The target is a globin from Methylococcaceae, possibly one domain of a larger protein.

Target sequence: MNQFNDSFERCINDPLFLDQFYEVFLSSSDEISGMFTDTDMGTQKAMLMTSLVYMSRAHKGSLASIAEKHNKHNLNINPYLYALWLDSLIAAAKSIDPLFDDMTERLWRETLQQGIDFMVSQYD

Starting nanobody, numbered sequentially along the chain: QLQLVESGGGLVQAGGSMRLSCAASGSISDNNYGWHRQAPGKQRELVAAILEKYTLYDDSVKGRFTISRDNTKNTVYLQMNSLKVEDTAVYYCARLGAGPAEKDYWGQGTQVTVSS

Predicted complex (target, then binder):
């Protein structure tokens, strides 16, 4: 999907994109901000970059490894937290990508939801 | 067993340049690599990361530091320009796990000292 890929590349290559995501995400819930209290946010941004790259490619082997690690650390991501995560990512992409329109948002949600669904399926 | 060995550190005057190298004992092609630093009395912090063509930098080094890699030599580099006294730290190369449970591999570190 070229429109998704072009939007993704504009966002991931913008140095403010991941900062914007965490600003929105951490403010969306006290539970979430509590999870990151003693965290090196630079490392968290690097891990997010990795996850997003794998999701953009539907790289199931790598996503399975990520899902296993989330489960083992009691970072159990229930559907509500994934919804907040995705909404925060879309909000960040809208703020960064000047070409972000309704079609672009639909493509981001579809692509990332497939990755989320795969990772959730690894918990069961 | 992946091993990472840093080199290139030392003493440099403020405003100078230095290149750090991180030699990996195996292929680096598909993994996320990073440089971290730890100044005396401070927490270790990410400086830069690279996955394929994608890079990420801490705000304090943007425009001055460049992370790169040479997959044929299994080596990750950190080019440091316009060095400041505040850049003084032990610099560590790491292969970063995708999440908290994925094992990170760390080098032993190389000292960078920036004198005024």
């Amino acid at each position: 999907m070229n429109q998704f890929n072009d939007s993704f590349e504009r966002c991931i290559n913008d140095p403010l994109f991941l900062d914007q995501f965490y600003e929105v995400f951490l403010s969306s819930s006290d539970e979430i901000s509590g999870m990151f209290t003693d965290t090196d946010m630079g490392t968290q941004k690097a891990m997010l970059m990795t996850s997003l790259v794998y999701m953009s490619r539907a790289h199931k082997g790598s996503l399975a490894s990520i899902a296993e690690k989330h489960n083992k650390h009691n970072l159990n991501i229930n559907p509500y937290l994934y919804a907040l995560w995705l909404d925060s990512l879309i909000a960040a992409a809208k703020s960064i990508d000047p070409l972000f329109d309704d079609m672009t948002e639909r493509l981001w949600r579809e692509t990332l939801q497939q990755g989320i669904d795969f990772m959730v399926s690894q918990y069961d | 067993q992946l091993q990472l060995v840093e080199s290139g550190g030392g003493l440099v005057q403020a405003g100078g340049s230095m290149r750090l190298s991180c030699a990996a004992s195996g292929s680096i092609s598909d993994n996320n690599y990073g440089w971290h630093r730890q100044a005396p009395g401070k927490q270790r912090e990410l400086v830069a990361a690279i996955l394929e063509k994608y890079t990420l930098y801490d705000d304090s080094v943007k425009g001055r530091f460049t992370i790169s890699r040479d997959n044929t030599k299994n080596t990750v580099y950190l080019q440091m320009n316009s060095l400041k006294v505040e850049d003084t730290a032990v610099y560590y190369c790491a292969r970063l796990g995708a999440g908290p449970a994925e094992k990170d591999y760390w080098g032993q570190g190389t000292q960078v000292t920036v004198s005024s």

All structures and binding effects described here are computed predictions rather than measurements.

## Mutant 1: N31K

With the starting nanobody as the reference, N31K raises predicted affinity for the globin. Neither the original Asn31 in CDR1 nor the new lysine holds a steady contact with the target. The visible changes lie in CDR3, where the Gly97 backbone gains a hydrogen bond to target Lys69, and Ala98 and Pro100 settle against target Ser65 and Glu68, respectively. The benefit may therefore be indirect. This mutant becomes the reference.

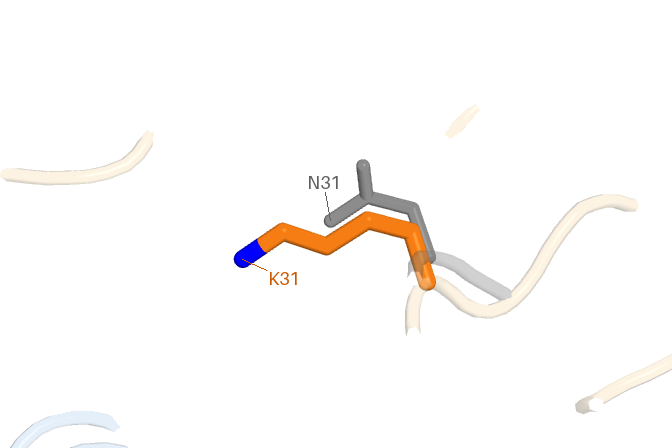
The N31K site, with the old side chain in gray and the new in orange; target residues, otherwise blue, are too distant to appear. Dashes in these pictures mark polar contacts in a single prediction; the discussion ignores those that don't recur across predictions.

## Mutant 2: L56Y

It would seem that L56Y leaves predicted affinity where it was. In CDR2, Leu56 rests against target Lys45, Ala46 and Met49. Tyrosine keeps the first of these but trades the others for target Leu18 and Gly42, while CDR3 loses its packing with target Ser65 and Glu68. The larger ring appears to rearrange contacts without net benefit, so Leu56 stays.

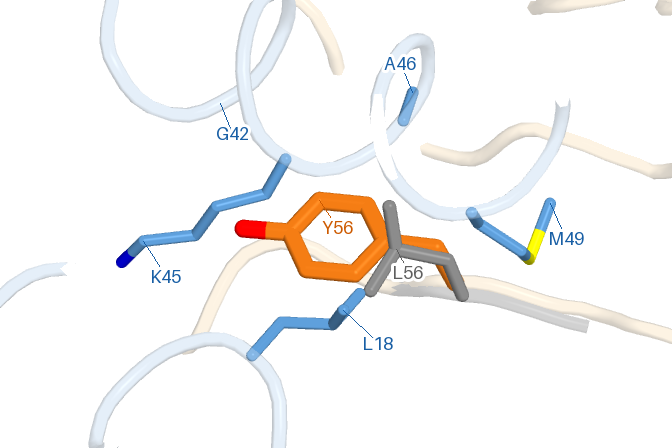
L56Y beside target Leu18, Gly42, Lys45, Ala46 and Met49.

## Mutant 3: G99T

Once G99T is made, the binder is expected to grip the target about as tightly as the reference does. Gly99 in CDR3 only grazes target Ser65, Glu68 and Lys69. Threonine supplies a side chain that meets target His70, but the neighboring binder Ala98 loses contact with target Ser65. Gain and loss may cancel, and the substitution is not kept.

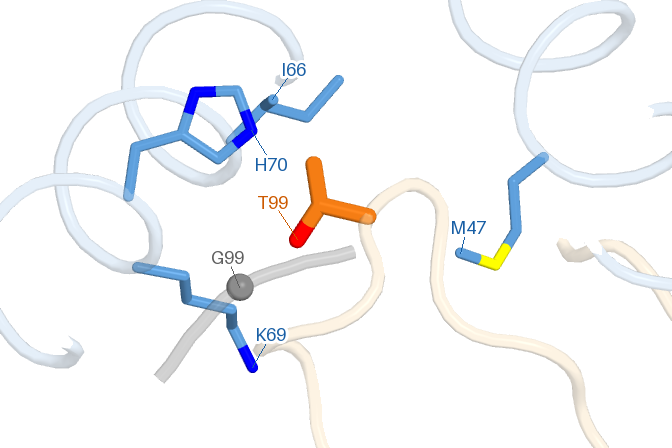
G99T with target Met47, Ile66, Lys69 and His70, the old binder superimposed on the new pose.

## Mutant 4: N32K

N32K greatly weakens predicted binding. Asn32 in CDR1 forms hydrogen bonds with target Thr50 and the backbone of target Ala46, so it sits close against a helix. The mutant cannot be placed reliably on the globin, leaving its contacts unknown. A long, charged side chain plausibly fits poorly in such close quarters. The reference is unchanged.

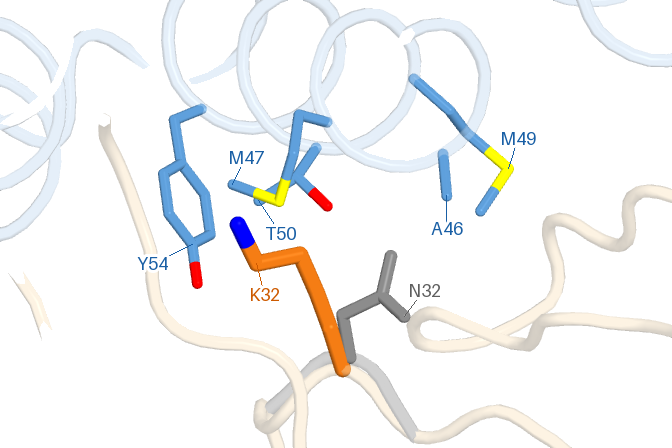
N32K overlaid on the reference pose, near target Ala46, Met47, Met49 and Thr50.

## Mutant 5: Y54W

Adding Y54W to the binder is predicted to make binding weaker. Binder Tyr54, in CDR2, lies against target Glu9, Ile12 and Val53 and also hydrogen-bonds to that glutamate. Tryptophan preserves the packing but loses the hydrogen bond, suggesting that an aromatic surface alone cannot replace a ring with a well-placed hydroxyl. The tyrosine is retained.

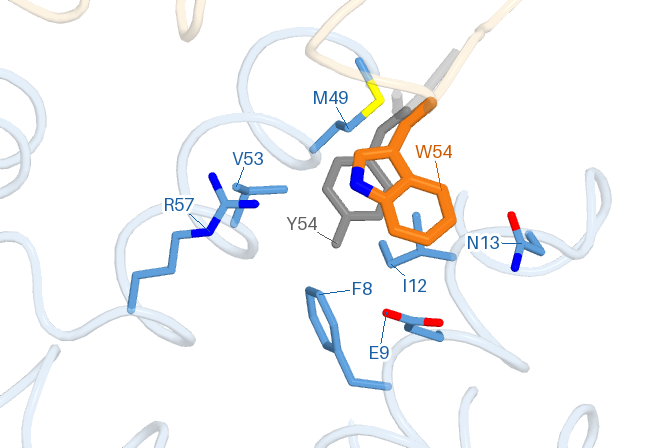
Y54W among target Glu9, Ile12, Met49 and Val53.

## Mutant 6: L96Q

Relative to the reference, L96Q keeps computed affinity at baseline. Leu96 in CDR3 merely brushes target Thr43, and glutamine makes similarly faint contact with target Thr43 and Ala46. Binder Ala98 again parts from target Ser65 at no evident cost. Position 96 probably buries too little against the globin for its polarity to matter, and leucine remains.

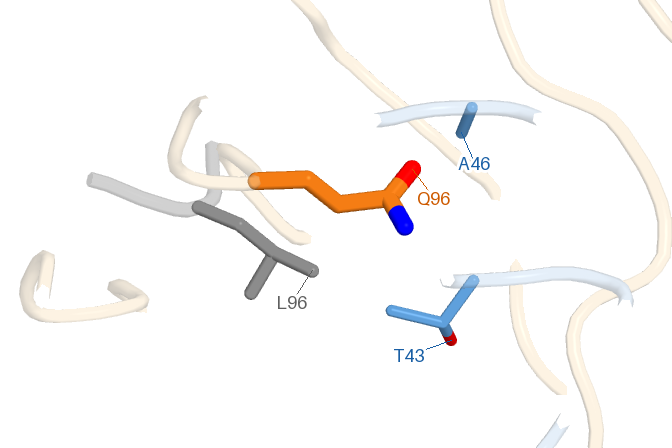
L96Q near target Thr43 and Ala46.

## Mutant 7: A98L

A98L appears to leave predicted affinity far lower. The methyl group of Ala98, in CDR3, fits against target Ser65 and Ile66. No dependable structure of the complex emerges with leucine, so the cause must be inferred: the site may have room for a methyl group but not a larger, branched chain. Ala98 is kept.

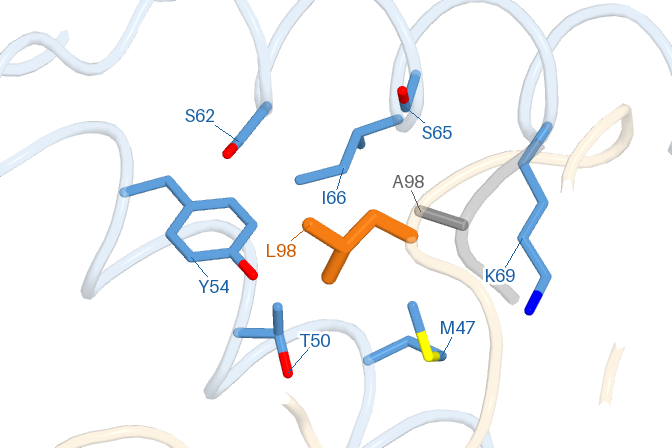
A98L superimposed on the reference pose, with target Thr50, Tyr54, Ser65 and Ile66.

## Mutant 8: N32P

With N32P in place, the binder is expected to hold the target more tightly than the reference does. Proline gives up the asparagine's hydrogen bonds to target Ala46 and Thr50 and instead presses its ring against Thr50. Elsewhere, binder Leu51, Ala101 and Glu102 gain packing with target Tyr54, His73 and Lys69, respectively, while the CDR3 contacts that arrived with N31K disappear.

Taken with N32K, this suggests that position 32 needs a compact, uncharged residue more than it needs hydrogen bonds. Proline may also steady CDR1 by restricting its backbone. The reference now carries N31K+N32P.

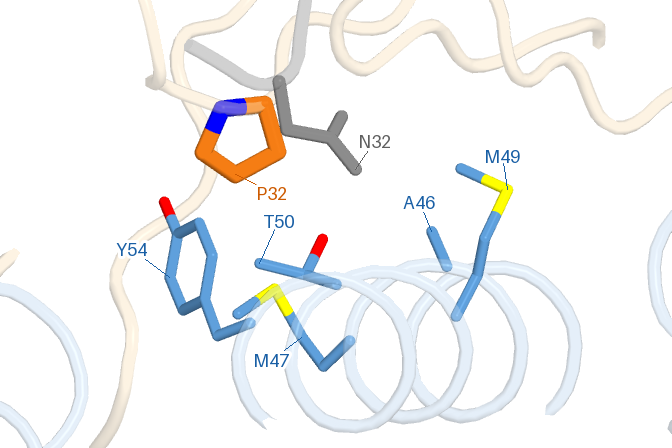
N32P beside target Ala46, Met47, Met49, Thr50 and Tyr54.

## Mutant 9: D104I

D104I improves modelled binding. Asp104 in CDR3 has no persistent partner on the globin, whereas isoleucine reaches target Met47. Binder Ala98 also gains contact with target Thr50 and Ser51, and framework Leu46 with target Thr43, although binder Leu56 leaves target Ala46. A hydrocarbon chain is a better neighbor for methionine than a carboxylate is, which probably contributes to the gain. D104I joins the reference.

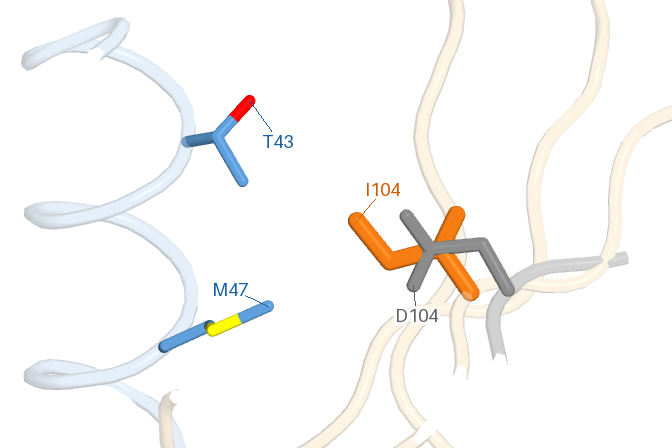
D104I with target Thr43 and Met47.

## Mutant 10: Y54M

Introducing Y54M is expected to make binding much weaker. Methionine at this CDR2 position still touches target Ile12 and Val53, but loses the tyrosine's packing with target Glu9 and Met49 as well as its hydrogen bond to Glu9. Together with Y54W, the result implies that both the flat ring and its hydroxyl matter. The binder keeps Tyr54.

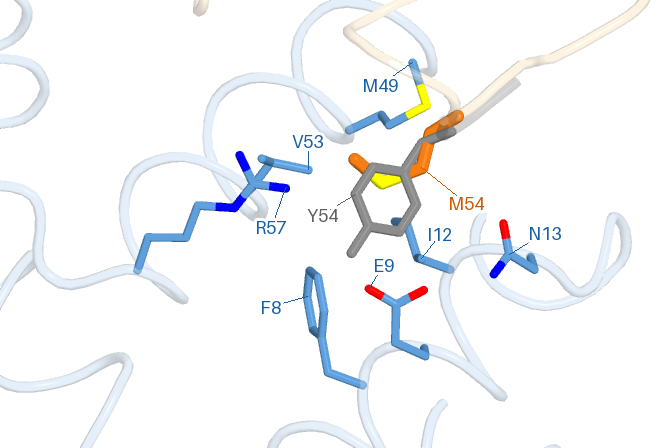
Y54M among target Glu9, Ile12, Met49 and Val53.

## Mutant 11: L56W

Against the reference, L56W holds predicted affinity level. Binder Leu56 now leans only on target Lys45, and tryptophan keeps that contact while extending to target Gly42. As with tyrosine, the site seems to accept a large ring without rewarding it. The substitution is set aside.

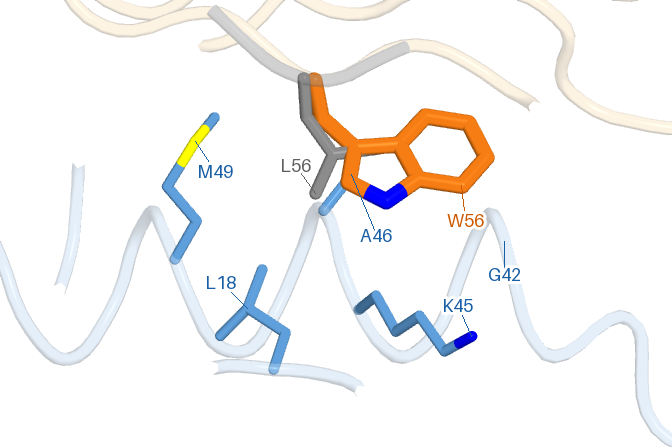
L56W near target Leu18, Gly42, Lys45, Ala46 and Met49.

## Mutant 12: E102Q

E102Q seems to leave computed affinity unchanged. Glu102 in CDR3 lies along target Lys69 and forms a salt bridge with it, while neutral glutamine only skims the lysine. The bridge apparently adds little, as is common for ion pairs that compete with water. Glu102 stays in the reference.

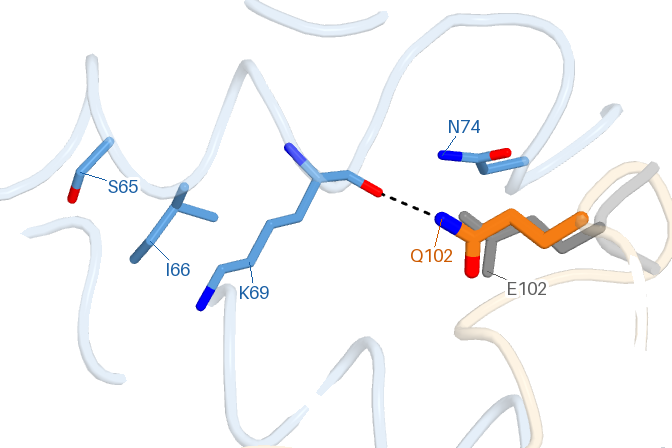
E102Q with target Ser65, Ile66, Lys69 and Asn74.

## Mutant 13: L56E

Once L56E is made, the binder is predicted to grip the target far more loosely than the reference does. The new CDR2 glutamate replaces packing against target Lys45 with a salt bridge and touches target Met49, while framework Leu46 loses target Thr43. These contacts alone do not explain so large a drop. Since leucine, tyrosine and tryptophan all serve here, stripping water from a carboxylate may cost more than the bridge repays. Leu56 is retained.

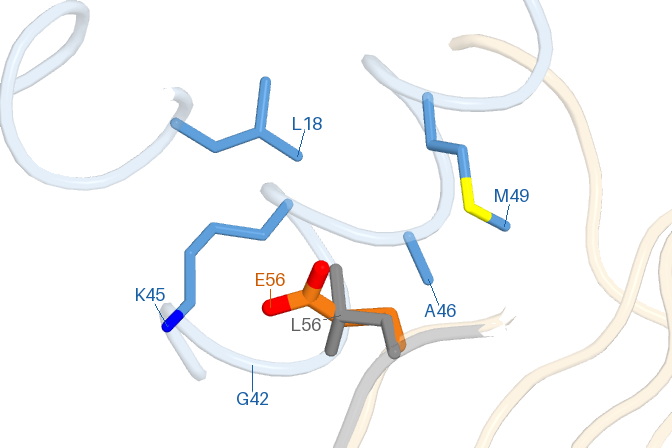
L56E beside target Gly42, Lys45, Ala46 and Met49.

## Mutant 14: E102W

E102W severely weakens predicted binding. It removes the CDR3 glutamate that pairs with target Lys69, and the mutant's position on the globin is too uncertain to assign new contacts. Because glutamine loses the same salt bridge harmlessly, the bulk of tryptophan is the likelier cause. The reference stands.

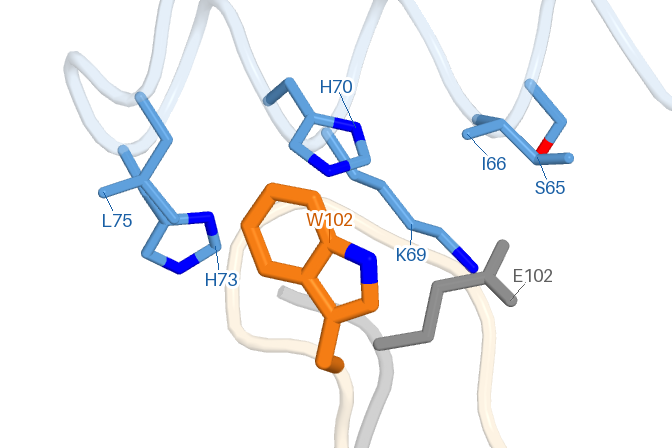
E102W overlaid on the reference pose, near target Lys69, His70, His73 and Leu75.

## Mutant 15: I104L

Adding I104L should make no difference to modelled binding. Both isomers reach from CDR3 to target Met47, so this contact seems to depend on nonpolar character more than on where the side chain branches. Ile104 is kept.

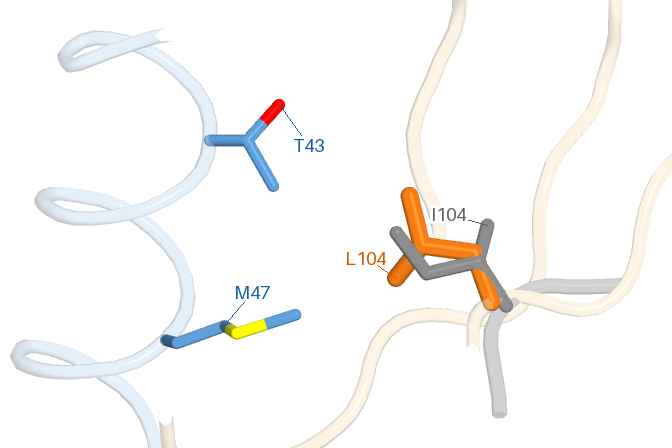
I104L with target Thr43 and Met47.

## Mutant 16: G97K

Compared with the reference, G97K keeps predicted affinity at baseline. Gly97 in CDR3 makes only glancing contact with target Met47 and Thr50. Lysine lies against that methionine, but binder Ile104 loses its own contact there. Binder Tyr54 and Ala98 also slip from target Met49 and Ser51, respectively. The new packing may simply offset these losses, and glycine remains.

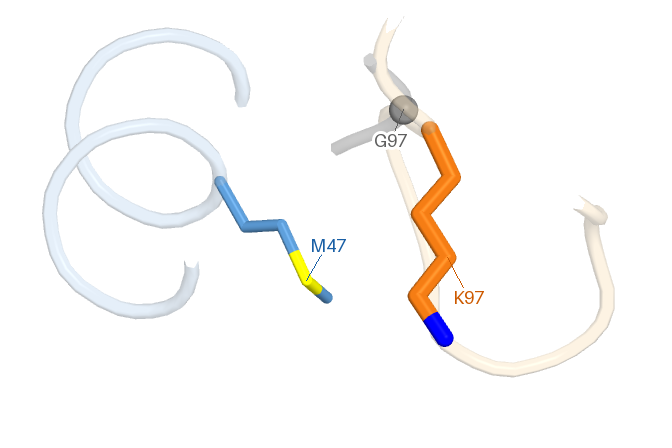
G97K next to target Met47.

## Mutant 17: G97P

It would seem that G97P leaves predicted affinity about the same. Unlike glycine, proline nestles against target Thr43 and Met47, and binder Leu56 and Pro100 pick up target Ala46 and His70, respectively. In exchange, framework Leu46 loses its backbone hydrogen bond to target Asp40 and its contact with target Thr43, and binder Tyr54 loses target Met49. The trade appears even, and the substitution is not adopted.

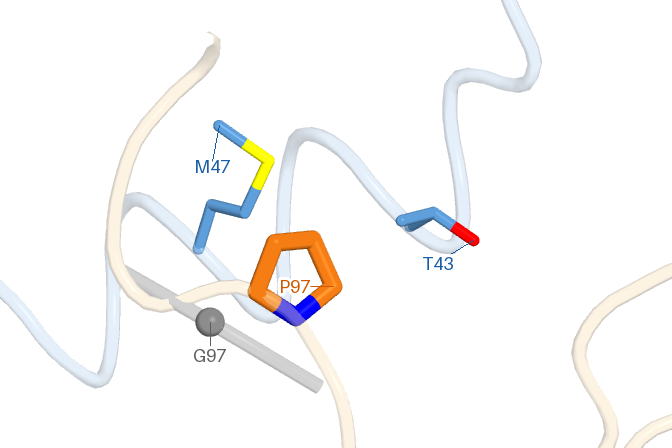
G97P beside target Thr43 and Met47.

## The final design

The best design is N31K+N32P+D104I, which has a confidently modelled interface and is predicted to bind far more tightly than the starting nanobody.

Final sequence: QLQLVESGGGLVQAGGSMRLSCAASGSISDKPYGWHRQAPGKQRELVAAILEKYTLYDDSVKGRFTISRDNTKNTVYLQMNSLKVEDTAVYYCARLGAGPAEKIYWGQGTQVTVSS

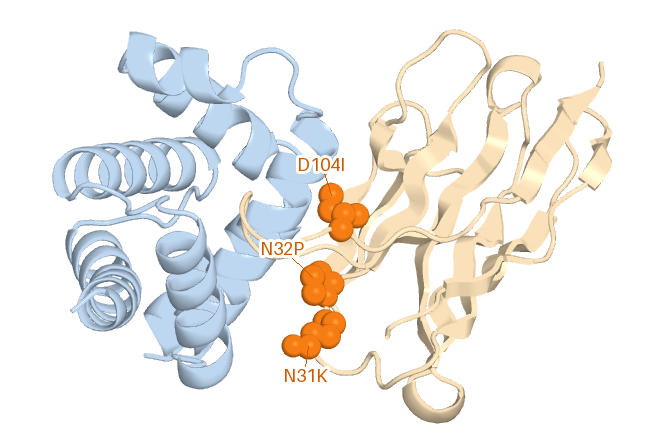
The final complex, with the globin in pale blue, the nanobody in pale orange and the N31K+N32P+D104I side chains as orange spheres.

In CDR2, the predictions favor tyrosine at position 54, where it both hydrogen-bonds to target Glu9 and covers target Ile12, Met49 and Val53. Nearby, binder Leu51 meets target Thr50 and Val53, and binder Glu52 and Lys53 form salt bridges with target Arg57 and Glu9. Framework His36 and Leu46 add hydrogen bonds to target Thr43 and Asp40. These supporting residues are not varied, so their importance is untested.

In the other loops, the predictions favor a compact proline at binder position 32 against target Thr50, a small alanine at 98 among target Thr50, Ser51, Tyr54 and Ile66, and isoleucine or leucine at 104 against target Met47. Lysine is preferred to asparagine at 31, although no direct contact accounts for it. Binder position 56 accepts leucine or an aromatic ring, 102 accepts glutamate or glutamine, and 96, 97 and 99 tolerate the substitutions tried without benefit.

The same predictions argue against lysine at binder position 32, added bulk at 98 or 102, replacement of the tyrosine at 54, and glutamate at 56, even though it can form a salt bridge there.